# Side-chain replacements in a minibinder against a PEP-utilising enzyme mobile domain protein

The target was a bacterial PEP-utilising enzyme mobile domain-containing protein, and the sequence used may represent one domain of it.

Target sequence: MSEVGRGQKTYDFGTARGRWVRLEGPDDVLGLMNAGADGLVAVVRDAGATFLGPVFDELAGVVCTGGTIRSHIGIISREYRIPGVVATLLSEEPDEGAEVELDATGPDGVVRLVGR

Starting minibinder, 81 residues: SSWDLAIKILRKNPGGKQVPDFFRDFVDDKFRERGEENSELYKEKEEVFEKIENAKDKEERKKYVDELISLMERMRDAFNQ

Predicted complex (target, then binder):
């Protein structure tokens, strides 16, 4: 299991696993509303993004490459207890659908590729 | 098309609390992509979303969401010409 990103954990969720999906806007979320979002770790650029609302409580986790734990996604991650890592610096972008682990057991939030 | 999927989803659950906000963002992105944020359809969109936001109860909100669906079908047809 190799580290591909590191940022700020949104709370002490332990660990969580899911399939990596990058979402850029509302069009991407339509597909998830139709097919379901269970088991996904959604990655977005903007921690203020509101387009995740319809599927947020189904997600296995959320990763933001910007923002802080006080940003919108940080707030709802804690409120709905959805594992989250914000202000994430990715050293490598996982392939779509790749299984990743979010790890909040240390001081940071760590994103790892499973099985590599 | 993404319009058809959006309309399908909206028909399934027109009364959801966060559903109007998502669909406003969806429609706004479509107008932004075309640069038509000052068109007559955009003005109609503003009016319908205002009605949805100001609806007094769930039944009235569903009525205005039905208006939104009809408007989105017109937008789809206009954008896919």
């Amino acid at each position: 299991m190799s580290e591909v990103g590191r940022g700020q954990k949104t709370y002490d969720f332990g660990t969580a696993r899911g399939r990596w999906v990058r979402l850029e806007g509302p069009d991407d979320v339509l597909g998830l509303m139709n097919a379901g979002a269970d088991g996904l770790v959604a990655v977005v650029r903007d921690a203020g993004a509101t387009f995740l609302g319809p599927v947020f409580d189904e997600l296995a986790g959320v990763v933001c490459t910007g923002g802080t734990i006080r940003s919108h996604i940080g707030i709802i991650s804690r409120e709905y207890r959805i594992p989250g890592v914000v202000a994430t610096l990715l050293s490598e972008e996982p392939d779509e659908g790749a299984e990743v682990e979010l790890d909040a057991t240390g001081p940071d939030g760590v994103v790892r590729l499973v099985g590599r | 098309s993404s319009w058809d999927l959006a309309i399908k989803i909206l028909r399934k659950n027109p009364g959801g609390k966060q559903v109007p906000d998502f669909f406003r963002d969806f429609v706004d992105d479509k107008f932004r992509e075309r640069g038509e944020e000052n068109s007559e359809l955009y003005k109609e969109k503003e009016e319908v979303f205002e009605k949805i936001e100001n609806a007094k109860d769930k039944e009235e909100r569903k009525k205005y969401v039905d208006e939104l669906i009809s408007l989105m079908e017109r937008m789809r047809d206009a954008f896919n010409q």

The site was largely helical and nonpolar. It comprised target Pro26, Asp27, Val29, Leu30, Met33, Asn34, Thr50, Phe51 and Gly53 in helices, and Pro54 in a loop. The starting binder faced it with helices 1 and 2. All structures and binding effects described here were predicted by computation, not measured. Each trial was compared with the parent sequence, meaning the best design up to that point, and every replacement was in the binder.

## Trial 1

Replacing isoleucine 9 with leucine, phenylalanine 22 with valine and phenylalanine 26 with leucine greatly reduced predicted binding. Binder Ile9 had rested against target Leu30 and Met33, and binder Phe26 against target Pro26 and Leu30. Binder Phe22 had reached across target Pro26, Val29, Leu30, Met33, Phe51 and Pro54. The variant could not be placed reliably. Losing both rings probably left the nonpolar patch poorly covered, although no replacement was isolated.

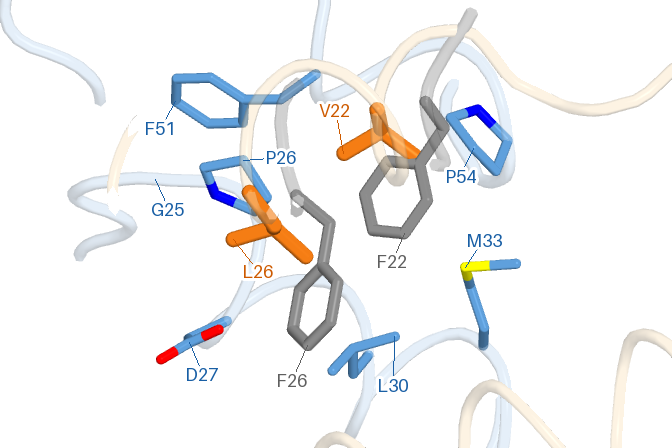
Phenylalanine 22 to valine and phenylalanine 26 to leucine are overlaid on the parent pose, with old side chains gray, new ones orange and target residues, including Pro26, Leu30 and Phe51, blue. Only one of the repeated predictions is pictured each time, with dashes for its possible hydrogen bonds; the text follows the consensus of the predictions, so the two can differ.

## Trial 2

With phenylalanine 22 to tyrosine alone, predicted affinity was far lower. The original ring had lain among nonpolar target side chains, including Val29, Met33 and Phe51, whereas the variant had no dependable binding position. Tyrosine adds only a hydroxyl, which suggested that this spot lacked either the room or a hydrogen-bond partner for it.

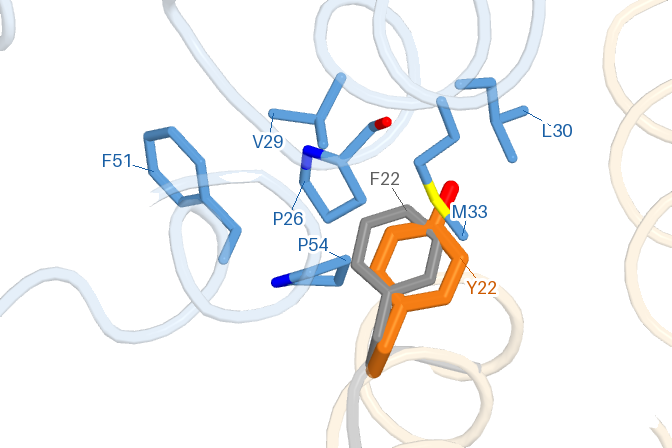
Phenylalanine 22 to tyrosine is overlaid on the parent pose among target Pro26, Val29, Leu30, Met33, Phe51 and Pro54.

## Trial 3

Changing phenylalanine 26 to tryptophan increased predicted affinity. The new helix 2 side chain kept the contacts with target Pro26 and Leu30 and added a hydrogen bond to target Asp27. An indole pairs a broad nonpolar face with an NH donor, which probably suited this boundary between hydrophobic and acidic surface.

Elsewhere, binder Ile9 gained contact with target Asn34, and binder Phe23 with target Leu30. Binder Phe22 lost target Phe51, binder Asp25 lost its hydrogen bond to target Thr50, and binder Asp29 loosened from target Pro26. The variant became the parent sequence.

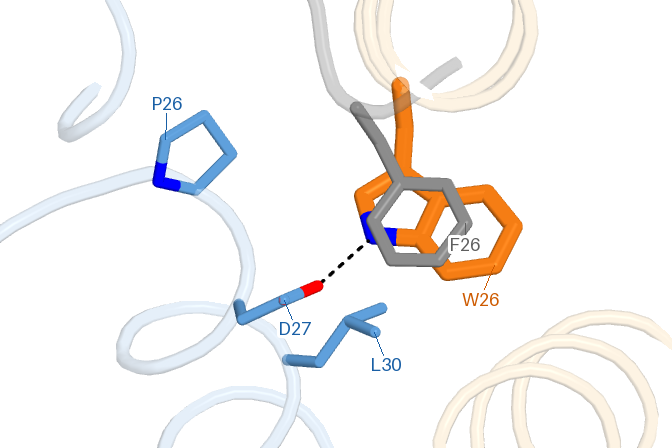
Phenylalanine 26 to tryptophan is shown with target Pro26, Asp27 and Leu30.

## Trial 4

Arginine 24 to glutamate left predicted binding essentially unchanged. Neither side chain at this helix 2 position made lasting contact with the target, which may explain why reversing the charge mattered so little. The parent sequence was kept.

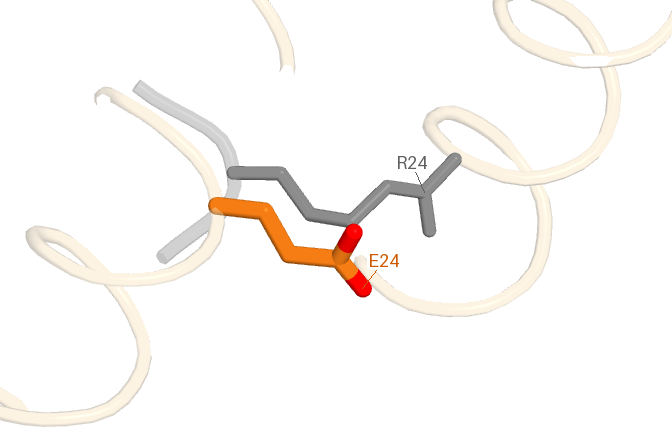
Arginine 24 to glutamate is shown, with no target residue near enough to draw.

## Trial 5

A variant combining phenylalanine 22 to tryptophan with lysine 30 to leucine was much less likely to bind, by the model. Binder Phe22 had occupied the nonpolar patch, and binder Lys30 had formed a salt bridge with target Asp27. No convincing complex emerged afterwards. Tryptophan may have been too bulky, and leucine cannot pair with a carboxylate, but the two effects could not be separated.

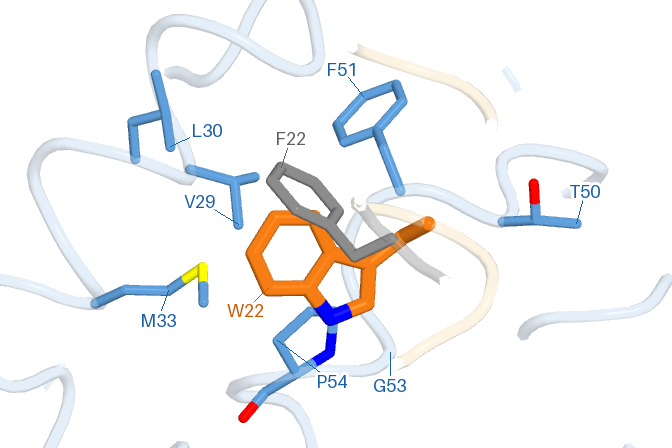
Phenylalanine 22 to tryptophan is overlaid on the parent pose near target Val29, Leu30, Met33, Phe51 and Pro54.

## Trial 6

Aspartate 25 to leucine together with aspartate 29 to glutamate improved predicted binding. In helix 2, Asp25 had no longer held a stable contact, whereas Leu25 lay against target Thr50 and Phe51. Binder Asp29 had only grazed target Pro26, and Glu29 made no persistent contact.

Binder Gln18 also met target Pro54, binder Glu33 came near the like-charged target Asp27, and binder Ile9 lost target Asn34. The nonpolar packing of Leu25 was a plausible source of the gain, though it was not tested alone. Both replacements were carried forward.

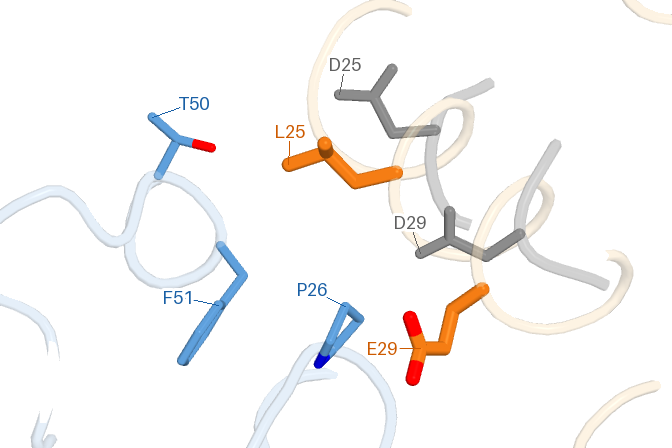
Aspartate 25 to leucine and aspartate 29 to glutamate are shown with target Pro26, Thr50 and Phe51.

## Trial 7

After the change of lysine 17 to aspartate, predicted affinity stayed about the same. This helix 2 position did not consistently engage the target with either charge, and the replacement was not adopted.

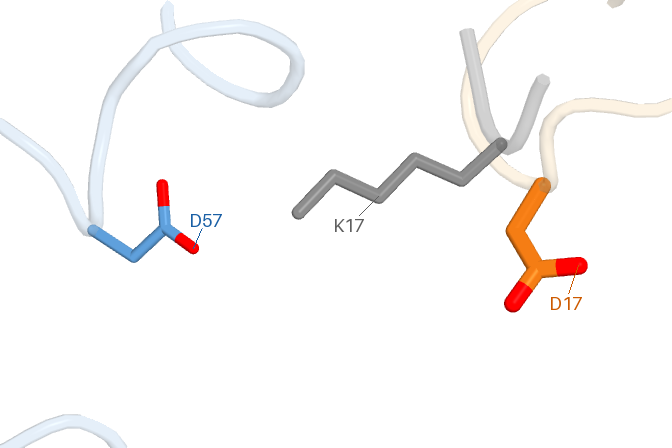
Lysine 17 to aspartate is shown with target Asp57.

## Trial 8

Isoleucine 9 to phenylalanine, proline 20 to alanine and lysine 43 to arginine together gave higher predicted affinity. In helix 1, Phe9 retained the isoleucine's contacts with target Leu30 and Met33 and extended to Asn34. Binder positions 20, in helix 2, and 43, in helix 3, had no regular target contact before or after. Binder Ala6 and Phe22 ceased packing against target Leu30, as did binder Gln18 against target Pro54.

The larger ring may have covered the target helix better, and alanine may have stabilised binder helix 2, but neither contribution was isolated. All three replacements entered the parent sequence.

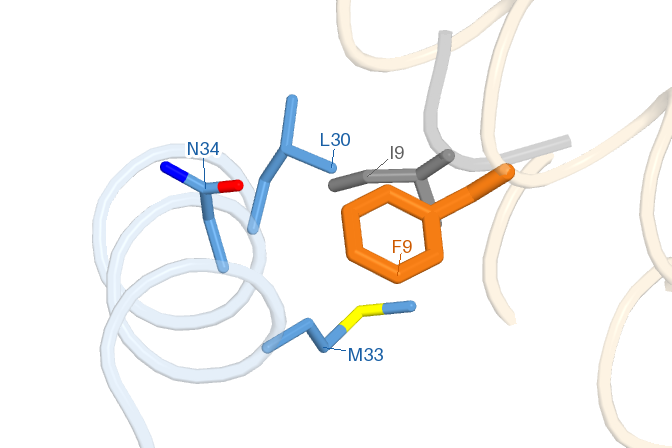
Isoleucine 9 to phenylalanine is shown with target Leu30, Met33 and Asn34.

## Trial 9

When valine 27 to alanine was paired with lysine 30 to glutamine, predicted affinity decreased sharply. The salt bridge from binder Lys30 to target Asp27 gave way to a glancing contact from neutral Gln30. Binder position 27 stayed off the interface, while target Leu30 lost binder Phe9 and gained binder Ala6. The missing charge pair was a likely cause, though the smaller alanine could also have weakened the binder's own packing.

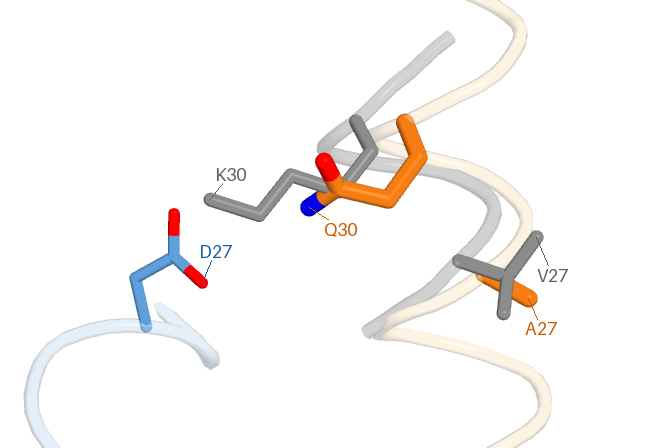
Lysine 30 to glutamine and valine 27 to alanine are shown with target Asp27.

## Trial 10

The combination of alanine 6 to threonine, phenylalanine 9 to valine and tryptophan 26 to tyrosine strongly reduced predicted binding. Binder Ala6 had brushed target Leu30, binder Phe9 had covered target Leu30, Met33 and Asn34, and binder Trp26 had supplied packing and a hydrogen bond to target Asp27. The variant's position on the target was uncertain. Shrinking two large interface residues could account for this, but an effect of the threonine could not be excluded.

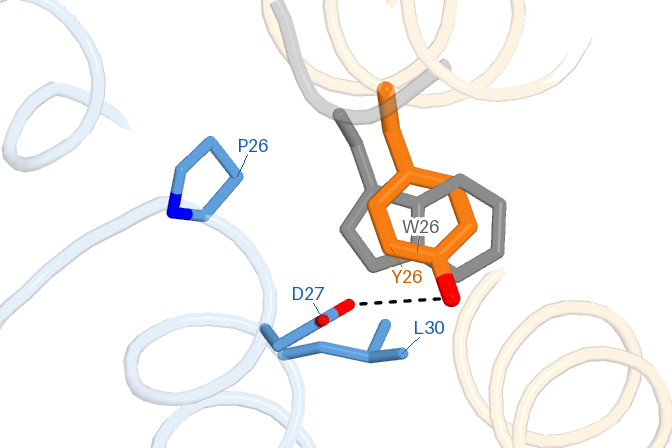
Tryptophan 26 to tyrosine is shown with target Pro26, Asp27 and Leu30.

## Trial 11

Leucine 5 to lysine, phenylalanine 22 to valine and glutamate 29 to glutamine made the design far less likely to bind, by the model. Binder Leu5 had leaned on target Leu30 and Asn34, binder Phe22 had filled the central patch, and binder Glu29 had at most skimmed target Pro26. No reliable arrangement was found for the variant. A charge beside nonpolar surface and the loss of the central ring were both plausible causes.

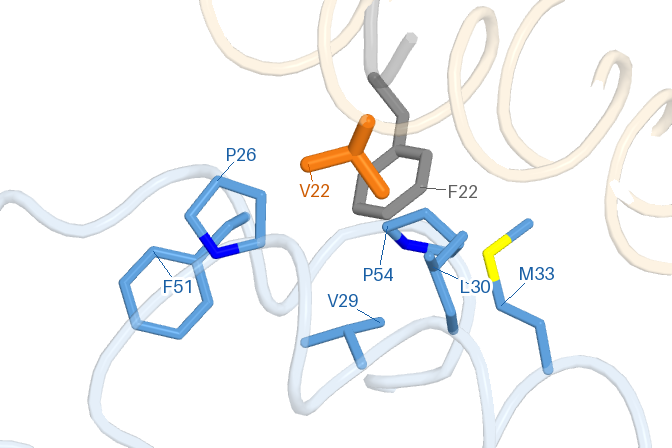
Phenylalanine 22 to valine is shown with target Pro26, Val29, Leu30, Met33, Phe51 and Pro54.

## Trial 12

Changing phenylalanine 9 to tryptophan gave much lower predicted affinity. Trp9 still touched target Met33 and Asn34 and donated a hydrogen bond to the Met33 backbone. However, it left target Leu30, which binder Ala6 and Phe22 now contacted. The larger ring apparently fitted less well, and the extra hydrogen bond did not compensate.

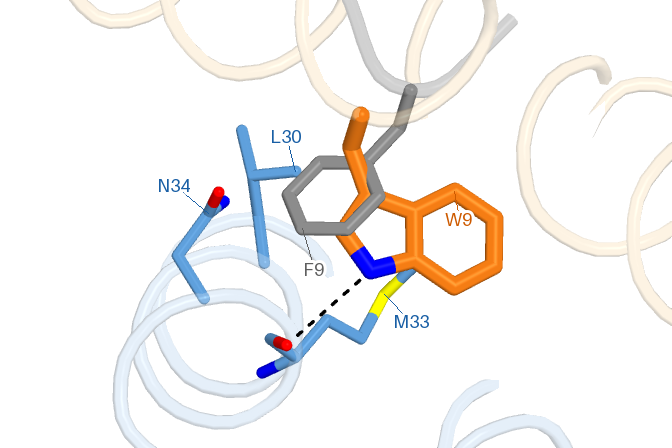
Phenylalanine 9 to tryptophan is shown with target Leu30, Met33 and Asn34.

## Trial 13

With glutamine 18 to isoleucine and lysine 45 to isoleucine, predicted binding was greatly reduced. In helix 2, Gln18 had only just reached target Gly53, whereas Ile18 sat against Gly53 and Pro54. Binder position 45, in helix 3, remained outside the interface. Binder Phe9 lost target Leu30 and Asn34, binder Phe22 regained target Leu30, and binder Glu33 approached target Asp27. New packing at one edge may have come at the expense of the other.

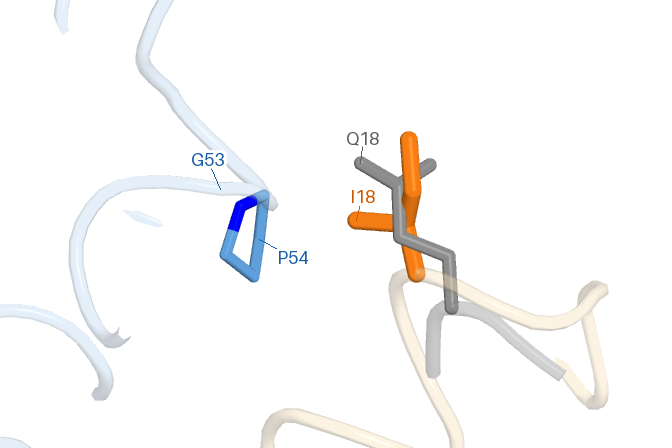
Glutamine 18 to isoleucine is shown with target Gly53 and Pro54.

## Trial 14

Leucine 5 to alanine, leucine 25 to methionine and glutamate 29 to glutamine produced a large decrease in predicted affinity. Binder Ala5 scarcely reached target Leu30 and Asn34, against which the leucine had packed, and binder Phe9 lost both. Binder Met25 preserved the contacts with target Thr50 and Phe51, while binder Gln29 grazed target Asp27 as well as Pro26.

New contacts from binder Ala6 and Phe22 to target Leu30, and from binder Gln18 to target Gly53, did not offset the loss. Weaker helix 1 packing was the simplest inference, though no replacement was isolated.

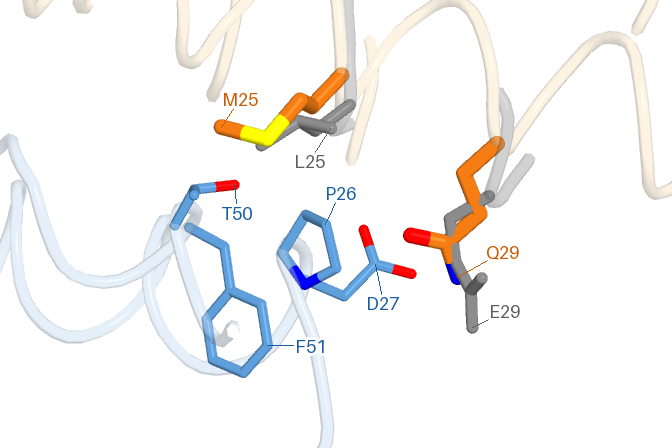
Leucine 25 to methionine and glutamate 29 to glutamine are shown with target Pro26, Asp27, Thr50 and Phe51.

## Trial 15

For glutamine 18 to isoleucine with alanine 78 to valine, predicted affinity was lower. Ile18 again turned a marginal contact into packing against target Gly53 and Pro54, while binder position 78, in helix 4, had no stable target partner in either form. Target Leu30 exchanged binder Phe9 for Ala6 and Phe22, and binder Glu33 again neared target Asp27, a potentially repulsive pairing.

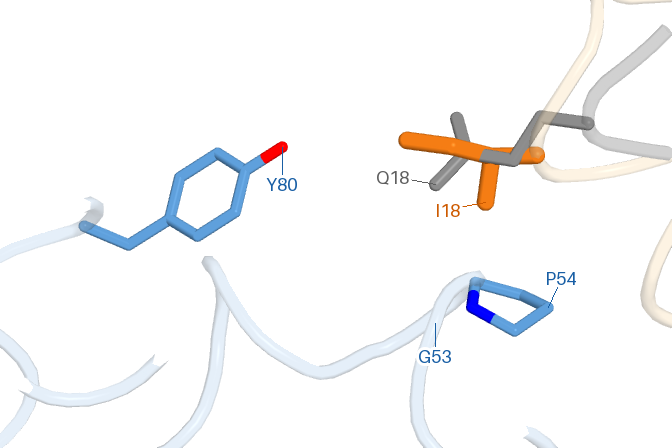
Glutamine 18 to isoleucine is shown with target Gly53, Pro54 and Tyr80.

## Trial 16

Arginine 34 to lysine had no appreciable effect on predicted affinity. The replacement conserved a positive charge at a helix 2 position without sustained target contact. The parent sequence was retained.

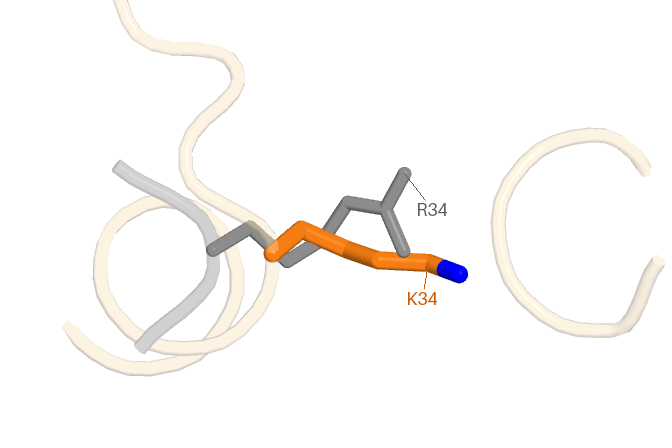
Arginine 34 to lysine is shown, with no target residue close enough to appear.

## Trial 17

On its own, glutamine 18 to isoleucine reduced predicted binding. Ile18 once more lay against target Gly53 and Pro54, and binder Ala6 and Phe22 met target Leu30. Binder Phe9 lost target Leu30 and Asn34, and binder Glu33 moved near target Asp27. This replacement was thus enough to shift the interface, apparently at a net cost. The larger decrease in trial 13 suggested a further penalty from lysine 45 to isoleucine, which the target contacts did not explain.

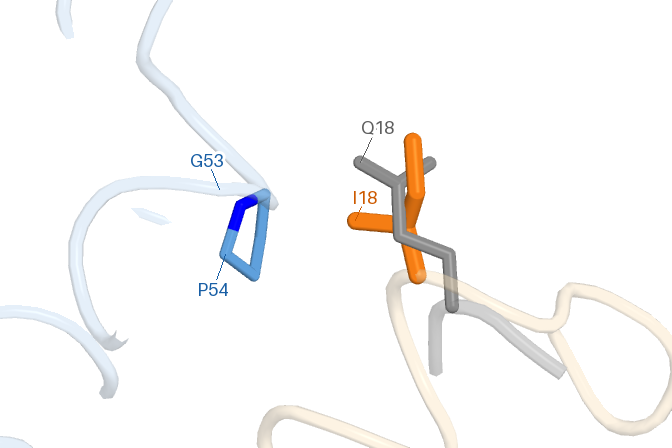
Glutamine 18 to isoleucine is shown beside target Gly53 and Pro54.

## The resulting design

The best design came from trial 8, and its sequence was: SSWDLAIKFLRKNPGGKQVADFFRLWVDEKFRERGEENSELYREKEEVFEKIENAKDKEERKKYVDELISLMERMRDAFNQ

It carried Phe9, Ala20, Leu25, Trp26, Glu29 and Arg43 in place of the starting residues. Its predicted affinity was far higher than that of the starting design, and its interface was modelled with confidence.

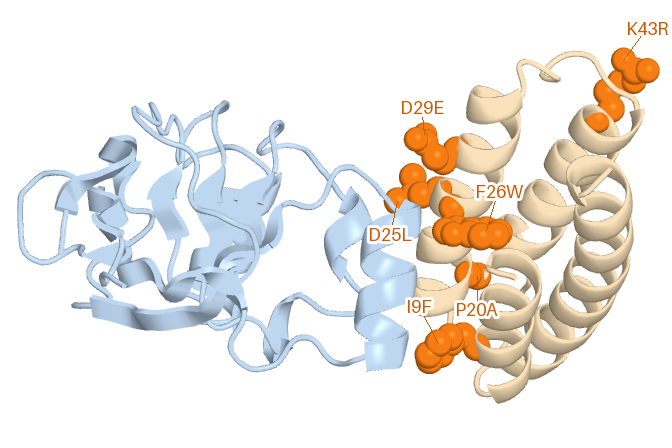
The whole final complex is shown with the target pale blue, the binder pale orange and the side chains that differ from the start as orange spheres.

## What the target wants from a binder

The predictions favored a closely fitted nonpolar face with polar partners for target Asp27. At its centre was binder Phe22, against target Pro26, Val29, Met33, Phe51 and Pro54, where even tyrosine was poorly tolerated. Target Asp27 was best served by a hydrogen bond from binder Trp26 and a salt bridge from binder Lys30. Binder Leu5 and Phe9 covered target Leu30 and Asn34, binder Phe23 added packing against target Leu30 and Met33, and binder Leu25 reached target Thr50 and Phe51. Support for Leu5, Leu25 and Lys30 came only from combined replacements, and Phe23 was never varied.

The predictions disfavored tryptophan at binder position 9 and isoleucine at 18, although each made new contacts. They also disfavored combinations that resized binder Phe22, shortened or charged Leu5, or removed the charge of Lys30. The replacements tried at binder positions 17, 24 and 34, which lacked lasting target contacts, offered no predicted benefit.